A binder for this site on the UPF0235 protein H0W35_04040, from an Actinomycetes bacterium, faced two kinds of chemistry side by side. The strands presented flexible, positively charged arginine and lysine side chains, which are costly to strip of water, while the adjoining loops offered proline rings and exposed backbone.

Target sequence: MEGPSTRLRLRVSPGAPRSEIVGSHGEAWKVRVAAAPESGKANRAVADLLAATFEIPRARITIVNGKTSRDKTVVVEGLTSEVAGERLSVPAGAR

Starting minibinder, with three helices: MTKEELKELLYRIADDYYDLAFGENGNYSAEDYYYYKTYMFMFFVLMGGKPENFYDYLEALDQ

Computed backbone of the complex, before any changes:
């Protein structure tokens, strides 16, 4: 059985004081992550931030492009593009 | 202003200058990149970073 999936383009700023969804950035979503700039830590922090935002297990989140770039592409399993967009558009303080 | 609020402000200013330096028109702004580095330096030191380690830290962020 094939479940829903969605593909997200992200602009990721590493080394932030806290992880957060900033908002839209062109055709991508701007996020900041509170991870040291060491290899792999920013990518894990992105997955953790999205997992918390979407309320899904981190295992559903795969960075498929841009692992060493601020411009990343992520596939999220178990979520439609509509729901992903709704969750990313909600300011943290509004919830 | 608390120390944590200052860290957040400095990072946000730096991050905004990074986006300006690498703008959507494909233009690189060395001036905006210079401001990015300046504010990141302040942020890095405020986090407890030692000045002599800054460029290694910055290189890791910008890879």
């Amino acid at each position: 059985m094939e479940g829903p999936s969605t593909r997200l383009r992200l602009r990721v700023s590493p080394g932030a004081p806290r992880s957060e969804i900033v908002g839209s950035h062109g055709e991508a979503w701007k996020v900041r992550v509170a991870a040291a700039p060491e290899s792999g830590k920013a990518n894990r922090a992105v997955a953790d931030l999205l997992a918390a935002t979407f309320e899904i297990p981190r295992a559903r989140i795969t960075i498929v492009n841009g692992k060493t770039s601020r411009d990343k592409t992520v596939v999220v399993e178990g979520l439609t593009s509509e729901v992903a967009g709704e969750r990313l558009s909600v300011p943290a303080g509004a919830r | 202003m608390t120390k944590e609020e200052l860290k957040e402000l400095l990072y946000r200013i730096a991050d905004d200058y990074y986006d300006l330096a690498f703008g959507e028109n494909g233009n690189y702004s060395a001036e905006d990149y210079y401001y990015y580095k300046t504010y990141m330096f302040m942020f890095f030191v405020l986090m407890g970073g030692k000045p002599e380690n800054f460029y290694d830290y910055l290189e890791a962020l910008d890879q």

All structures were modelled, and whether a change helped or hurt binding was computed, not measured. Each step mutated the best design so far, called the parent, and was compared with it.

## Step 1: D15E

Binder D15, on helix 1, hydrogen-bonded to target S13 and formed salt bridges with target K30, R32 and R70. D15E kept the charge and added a methylene group. The variant was predicted to bind far worse and could not be placed reliably on the target. Charge alone was apparently insufficient, and the carboxylate's distance from the helix probably mattered too.

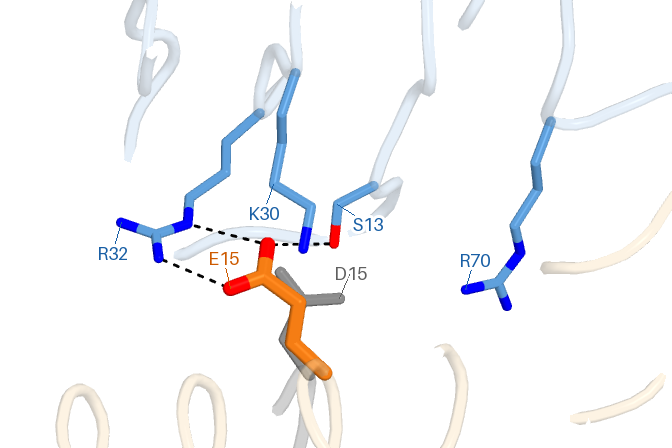
D15E is shown with the old side chain in gray, the new one in orange, and target S13, K30, R32 and R70 in blue. Throughout, dashed lines are the polar contacts of just the one model drawn; only those that persist from model to model count as bonds in the text.

## Step 2: R12W/L61R

R12W replaced a helix 1 arginine that grazed target R32, and L61R replaced a helix 3 leucine lying against target P14 and P37. This pair was predicted to bind worse, with no dependable pose. A positive charge may have been unwelcome against prolines on an already basic surface, although the tryptophan could also have contributed.

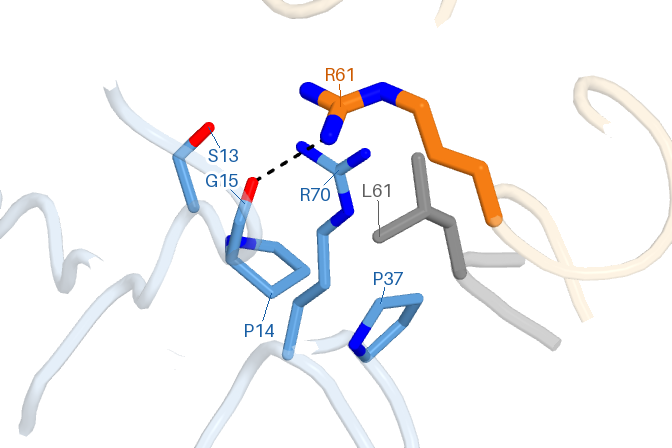
L61R is shown with target S13, P14, G15, P37 and R70.

## Step 3: K7I/Y11I

K7I/Y11I placed two isoleucines on helix 1. Binder K7 had scarcely reached target P17, whereas Y11 had covered target G15, A16, P17 and R32 and hydrogen-bonded to the backbone of target S13 and P14. Predicted binding was far worse, and no clear binding mode emerged. A short, branched side chain probably could not cover the loop as the ring had, but the mutations were not separated.

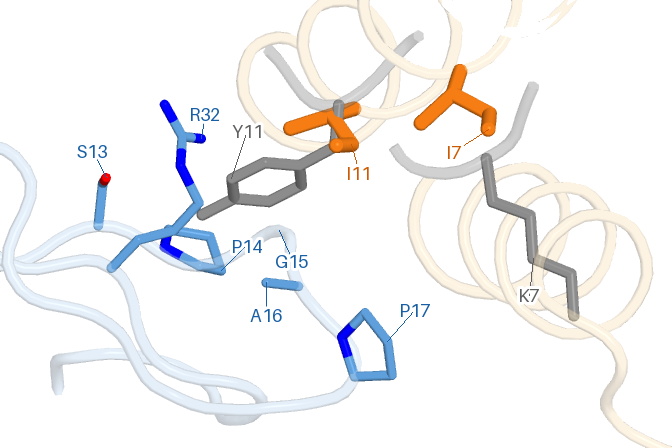
K7I/Y11I is shown with target S13 through P17 and R32.

## Step 4: Y11F

Y11F kept the ring that lay on the target loop and removed the hydroxyl that bonded to the backbone of target S13 and P14. The variant was predicted to bind better and became the parent. F11 rested against target S13, G15, A16, P17 and R32. Binder D15 now also packed against target R32, and the backbone of binder F22 gained a hydrogen bond to target R11. The hydroxyl's bonds may not have repaid the cost of burying it, or its removal may have let the helix settle more favorably.

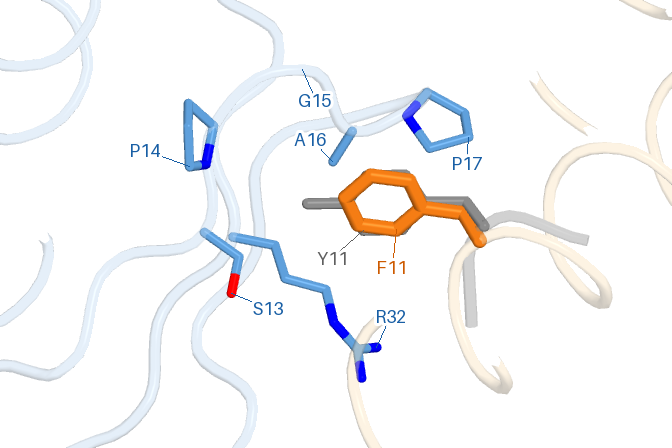
Y11F is shown beside target S13 through P17 and R32.

## Step 5: D15F/Q63R

D15F/Q63R replaced the aspartate held by target S13, K30, R32 and R70, along with the terminal glutamine that brushed target S39 and T68. The design was predicted to bind far worse and yielded no trustworthy complex. The likelier cause was a bulky, uncharged ring among the basic side chains, though the added arginine may have played a part.

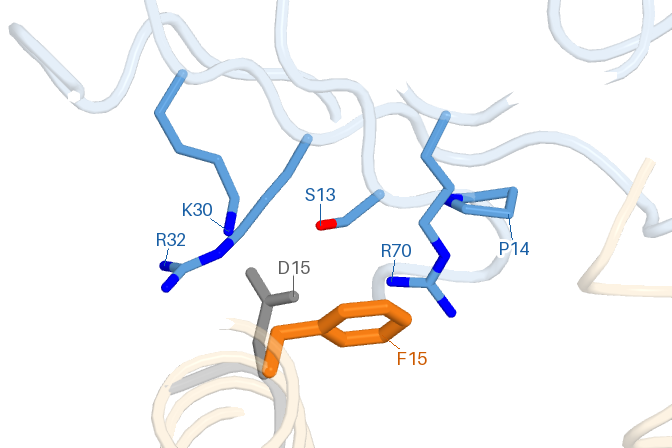
D15F is overlaid on the parent's pose, with target S13, P14, K30, R32 and R70.

## Step 6: F11Y/Y18K/F44Y

F11Y returned the hydroxyl to the ring on the target loop, Y18K replaced a helix 1 ring resting on target R70, and F44Y changed a helix 2 residue with no lasting target contact. Together they were predicted to bind far worse. Y11 regained its backbone bonds, Y44 remained unengaged, and K18 brought a like charge near target R70. That arginine lost its bonds to binder D15 and Y36, and binder F22 lost its bond to target R11. Repulsion plausibly compounded the cost of reversing step 4.

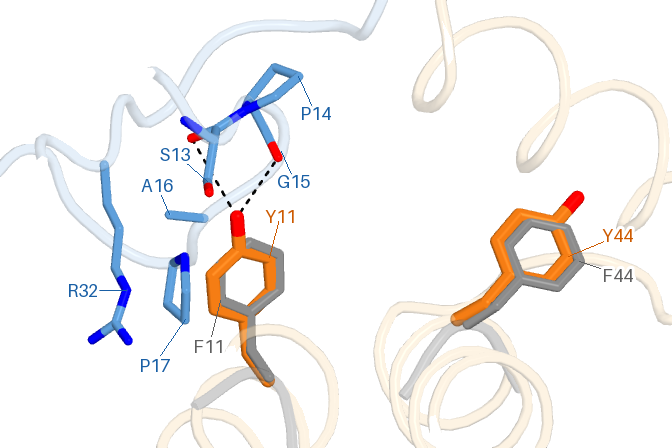
F11Y/F44Y is shown with target S13 through P17 and R32.

## Step 7: E8D/D15E/Y36I

E8D shortened the helix 1 acid that touched target P17 and paired with target R18. D15E lengthened the acid in the basic cluster, and Y36I removed a helix 2 hydrogen bond to target R70. The prediction was for far worse binding, with no well-defined pose. D15E had done similar damage alone, so little could be learned about the other mutations.

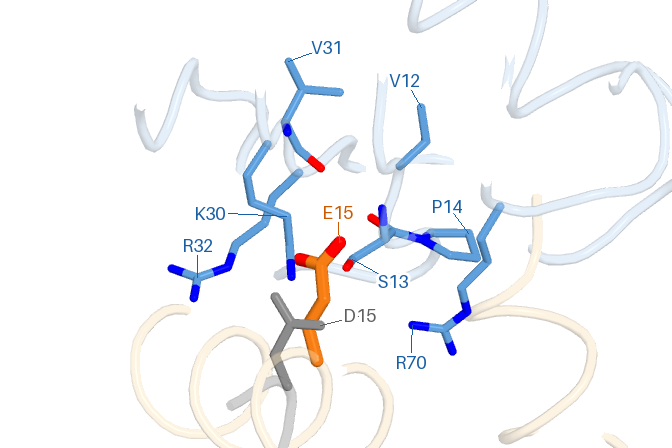
D15E is overlaid on the parent's pose, with target residues including S13, K30, R32 and R70.

## Step 8: E24V/L61Y

E24V changed a loop residue at the edge of target G26, and L61Y enlarged the leucine on target P14 and P37. The variant was predicted to bind worse. V24 met target H25, while Y61 touched both prolines and target R70 and bonded to the P14 backbone. However, binder Y57 and A60 left target P37, and binder Y36 lost its bond to target R70. The larger ring may have made its contacts by displacing its neighbors.

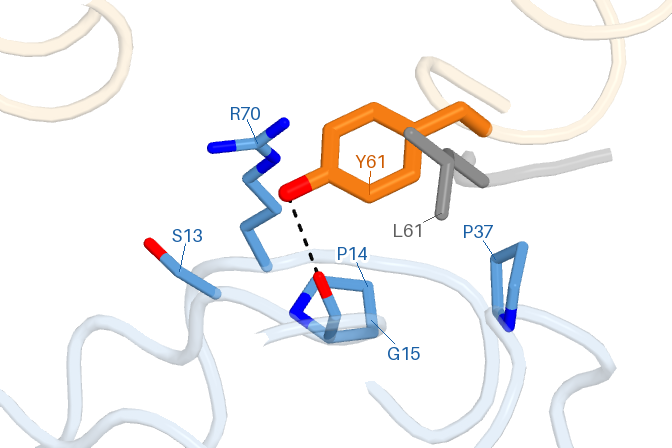
L61Y is shown with target S13, P14, G15, P37 and R70.

## Step 9: D15W

D15W put a tryptophan where the aspartate had engaged target S13, K30, R32 and R70. It was predicted to bind far worse, and its placement was uncertain. The indole offered no countercharge and was probably too large for the space.

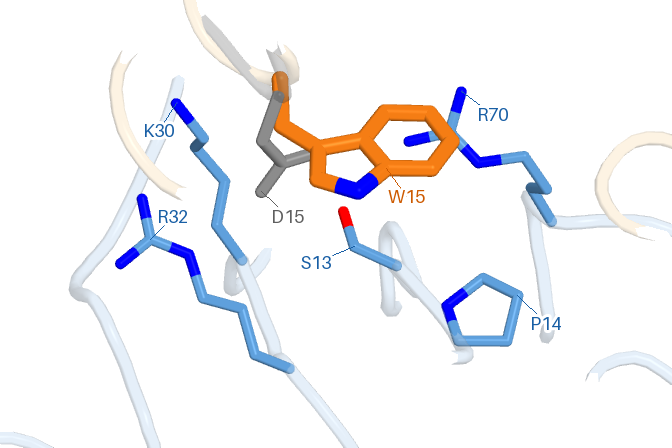
D15W is shown with target S13, P14, K30, R32 and R70.

## Step 10: R12L/Y36L/D62Y

R12L/Y36L/D62Y altered each helix. In the parent, R12 skimmed target R32, Y36 hydrogen-bonded to target R70, and D62 lay only loosely against target T68 and R70. Binding was predicted to be far worse, without a credible pose. Removing both a hydroxyl and a nearby acid may have left target R70 poorly partnered, though no single mutation could be blamed.

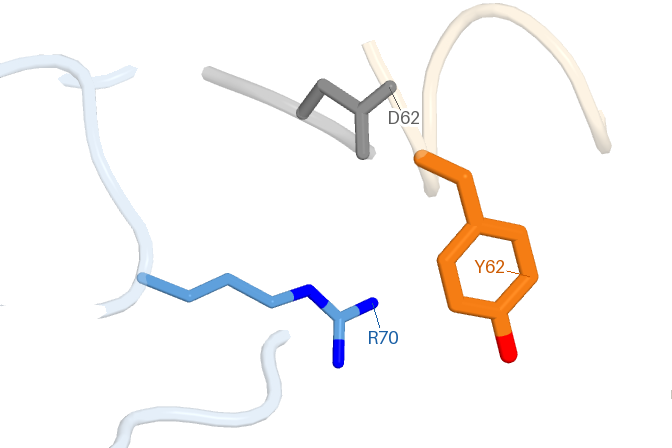
D62Y is shown beside target R70.

## Step 11: D15A

D15A trimmed the side chain that bonded to target S13, K30, R32 and R70 down to a methyl group. The variant was predicted to bind far worse and found no reliable orientation. Since alanine adds no bulk, crowding could not explain every loss here. The glutamate, phenylalanine, tryptophan and alanine variants together suggested a need for negative charge at aspartate's reach.

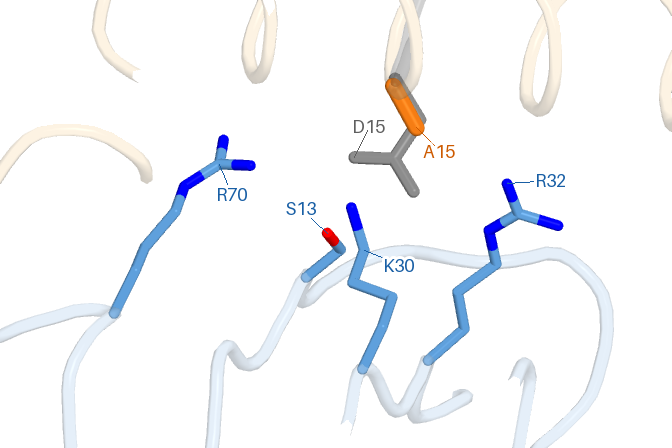
D15A is overlaid on the parent's pose, with target S13, K30, R32 and R70.

## Step 12: L61M/Q63Y

L61M/Q63Y changed the leucine on target P14 and P37 and the terminal glutamine that lightly touched target S39 and T68. This design was predicted to bind far worse. M61 kept both prolines and bonded through its backbone to target R70, while Y63 spread across target P14, P37, T68, S69 and R70. As in step 8, binder Y36, Y57 and A60 lost their contacts, suggesting that an added ring in this region competed with existing interactions.

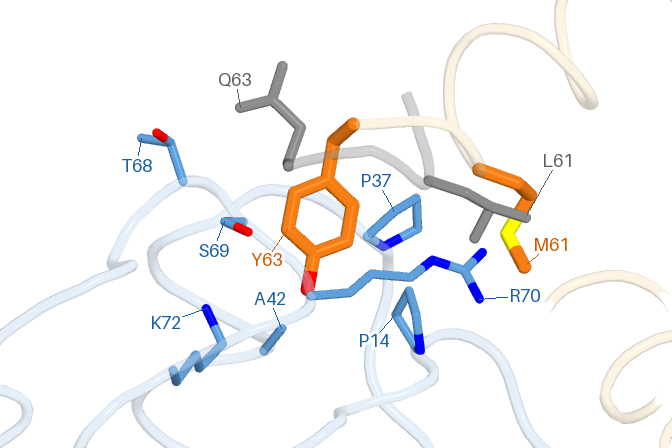
L61M/Q63Y is shown with target residues including P14, P37, T68, S69 and R70.

## Step 13: E24L/F43Y/L61M

E24L replaced the loop acid near target G26, F43Y added a hydroxyl to the helix 2 ring on target P17, and L61M replaced the leucine on target P14 and P37. The combination was predicted to bind far better, and all three mutations were carried forward.

L24 lay against target H25, and Y43 stayed on P17 while bonding to the backbone of target G15. M61 touched target P14, G15 and P37, and its backbone bonded to target R70. Binder D19 gained packing against target K30, although binder Y57 left target P37. The nonpolar loop contact and the well-placed hydroxyl were plausible contributors, but no mutation was tested alone. Methionine's presence here also pointed to Q63Y as the likelier liability in step 12.

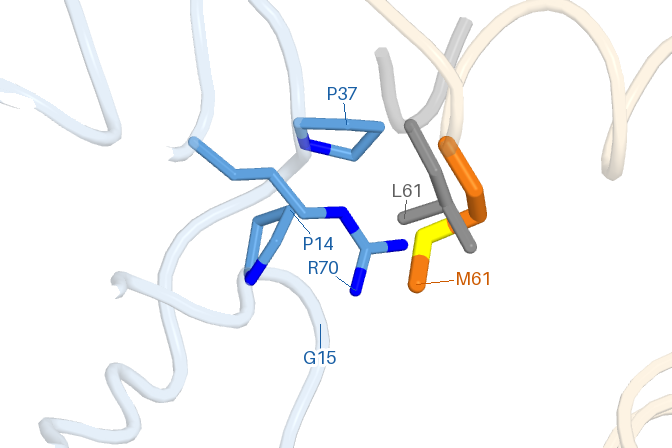
L61M is shown with target P14, G15, P37 and R70.

## Step 14: G23P/M61L

G23P replaced a loop glycine that grazed target R11. M61L restored leucine where methionine had contacted target P14, G15, P37 and R70. Predicted to bind better, this variant became the parent. P23 still made only marginal contact, and L61 touched just the two prolines, so the contacts did not explain the gain. Proline may have stiffened the binder loop, or leucine may have had less flexibility to lose on binding.

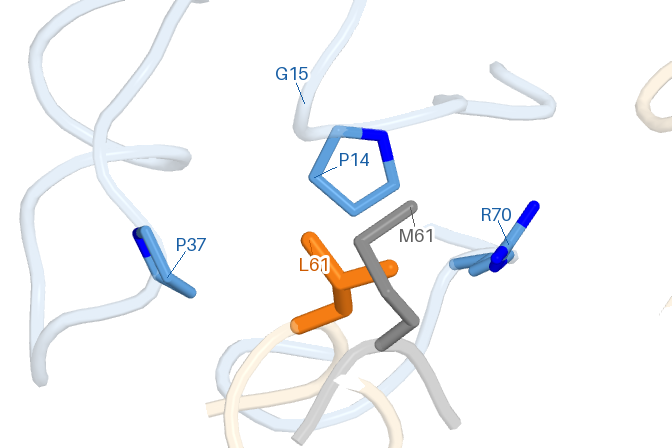
M61L is shown with target P14, G15, P37 and R70.

## Step 15: K7R/L24G

K7R changed a lysine with no persistent target contact, and L24G removed the side chain resting on target H25. The pair was predicted to bind worse. R7 only brushed target P17, and G24 only brushed target R11. Lost packing on the histidine and a looser loop were reasonable explanations, although K7R was not excluded.

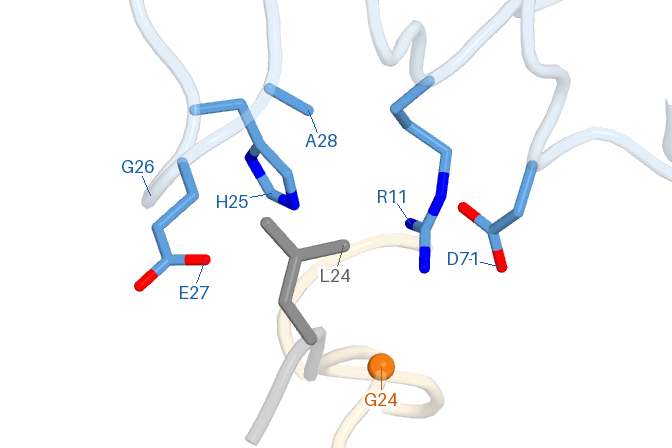
L24G is shown with target R11, H25 through A28, and D71.

## Step 16: E8Q

E8Q neutralized the glutamate that lay against target P17 and R18 and formed a salt bridge with the latter. Predicted binding was about the same, and the parent was kept. Q8 retained only the proline contact. The ion pair apparently added little, perhaps because water competed for both charges.

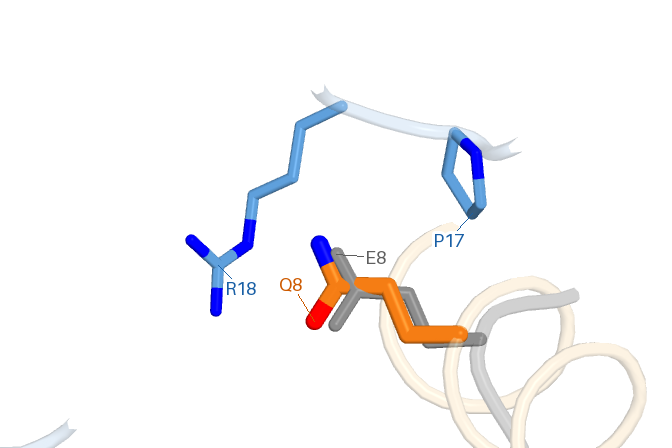
E8Q is shown beside target P17 and R18.

## Step 17: Y43R/L61E/D62A

Y43R/L61E/D62A replaced the tyrosine on target G15 and P17, the leucine on target P14 and P37, and an aspartate that in this parent paired with target R70. The result was predicted to bind far worse. R43 kept the bond to G15 but lost P17, E61 touched only P37, and A62 made no stable contact. Poorer coverage of the prolines and the missing salt bridge could each have contributed.

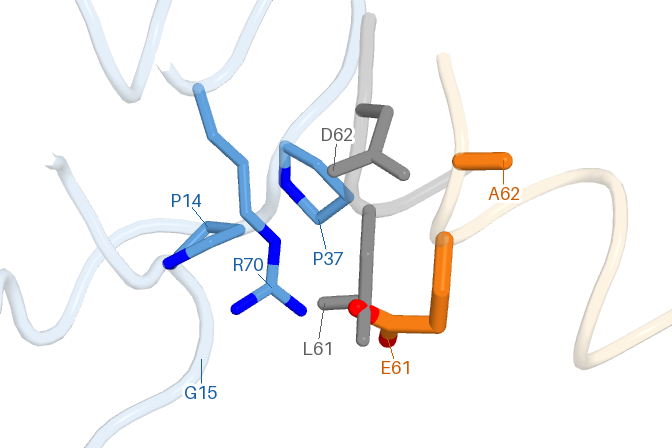
L61E/D62A is shown with target P14, G15, P37 and R70.

## Step 18: D19Q

Binder D19, one helical turn from D15, formed salt bridges with target R11 and K30 and leaned on target H25. D19Q substituted a longer, neutral amide and was predicted to bind far worse. Q19 hydrogen-bonded to the same residues and still packed against the histidine. Neutral bonds seemed a poor substitute for charge in this basic patch, though the extra length may also have mattered.

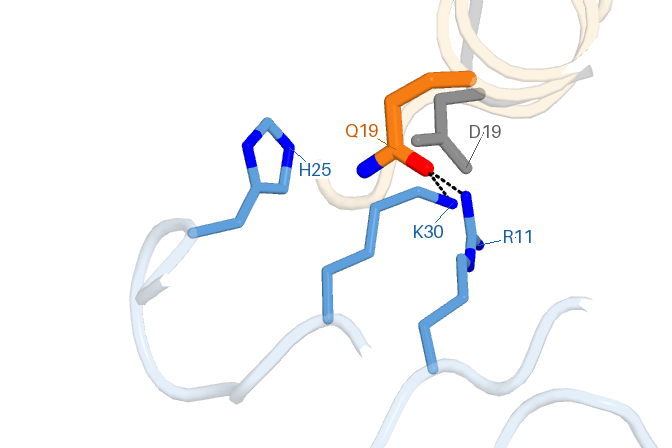
D19Q is shown with target R11, H25 and K30.

## Step 19: E8Y/Y18F

E8Y replaced the acid beside target P17 and R18, and Y18F removed the hydroxyl from the ring on target R70. The variant was predicted to bind about as well as the parent and was not adopted. Y8 lay against target P17, R18 and E20 and hydrogen-bonded to E20, while F18 stayed on target R70. Unless opposing effects cancelled, binder position 8 was permissive and position 18 did not need its hydroxyl.

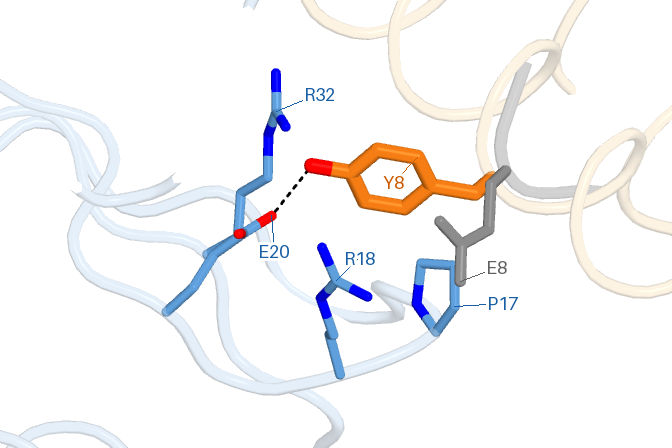
E8Y is shown with target P17, R18, E20 and R32.

## What the predictions favored

The best design came from step 14. It carried Y11F/G23P/E24L/F43Y, had a confidently modelled interface, and was predicted to bind far better than the start.

Final sequence: MTKEELKELLFRIADDYYDLAFPLNGNYSAEDYYYYKTYMFMYFVLMGGKPENFYDYLEALDQ

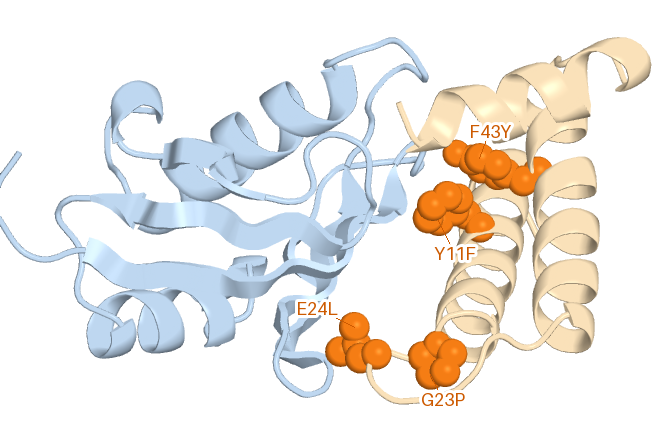
The whole final complex is shown with the target in pale blue, the binder in pale orange, and side chains that differ from the start as orange spheres.

The predictions most clearly favored aspartates at binder positions 15 and 19, facing the target's basic strands. Around them, they favored phenylalanine at 11 on the target's G15 to P17 loop and leucine at 61 on target P14 and P37. Combined mutations gave less direct support to binder Y43 reaching the target backbone, to P23 and L24 in the binder loop near target H25, and to surrounding target R70 with a ring at binder position 18 plus Y36 and D62. Binder position 8 tolerated an amide or a tyrosine.

The predictions argued against resizing or neutralizing the central aspartates, placing positive charge near target R70, and putting charged side chains on the target's prolines. They also disfavored designs with an aromatic ring at binder position 61 or 63, where new contacts came at the expense of established ones.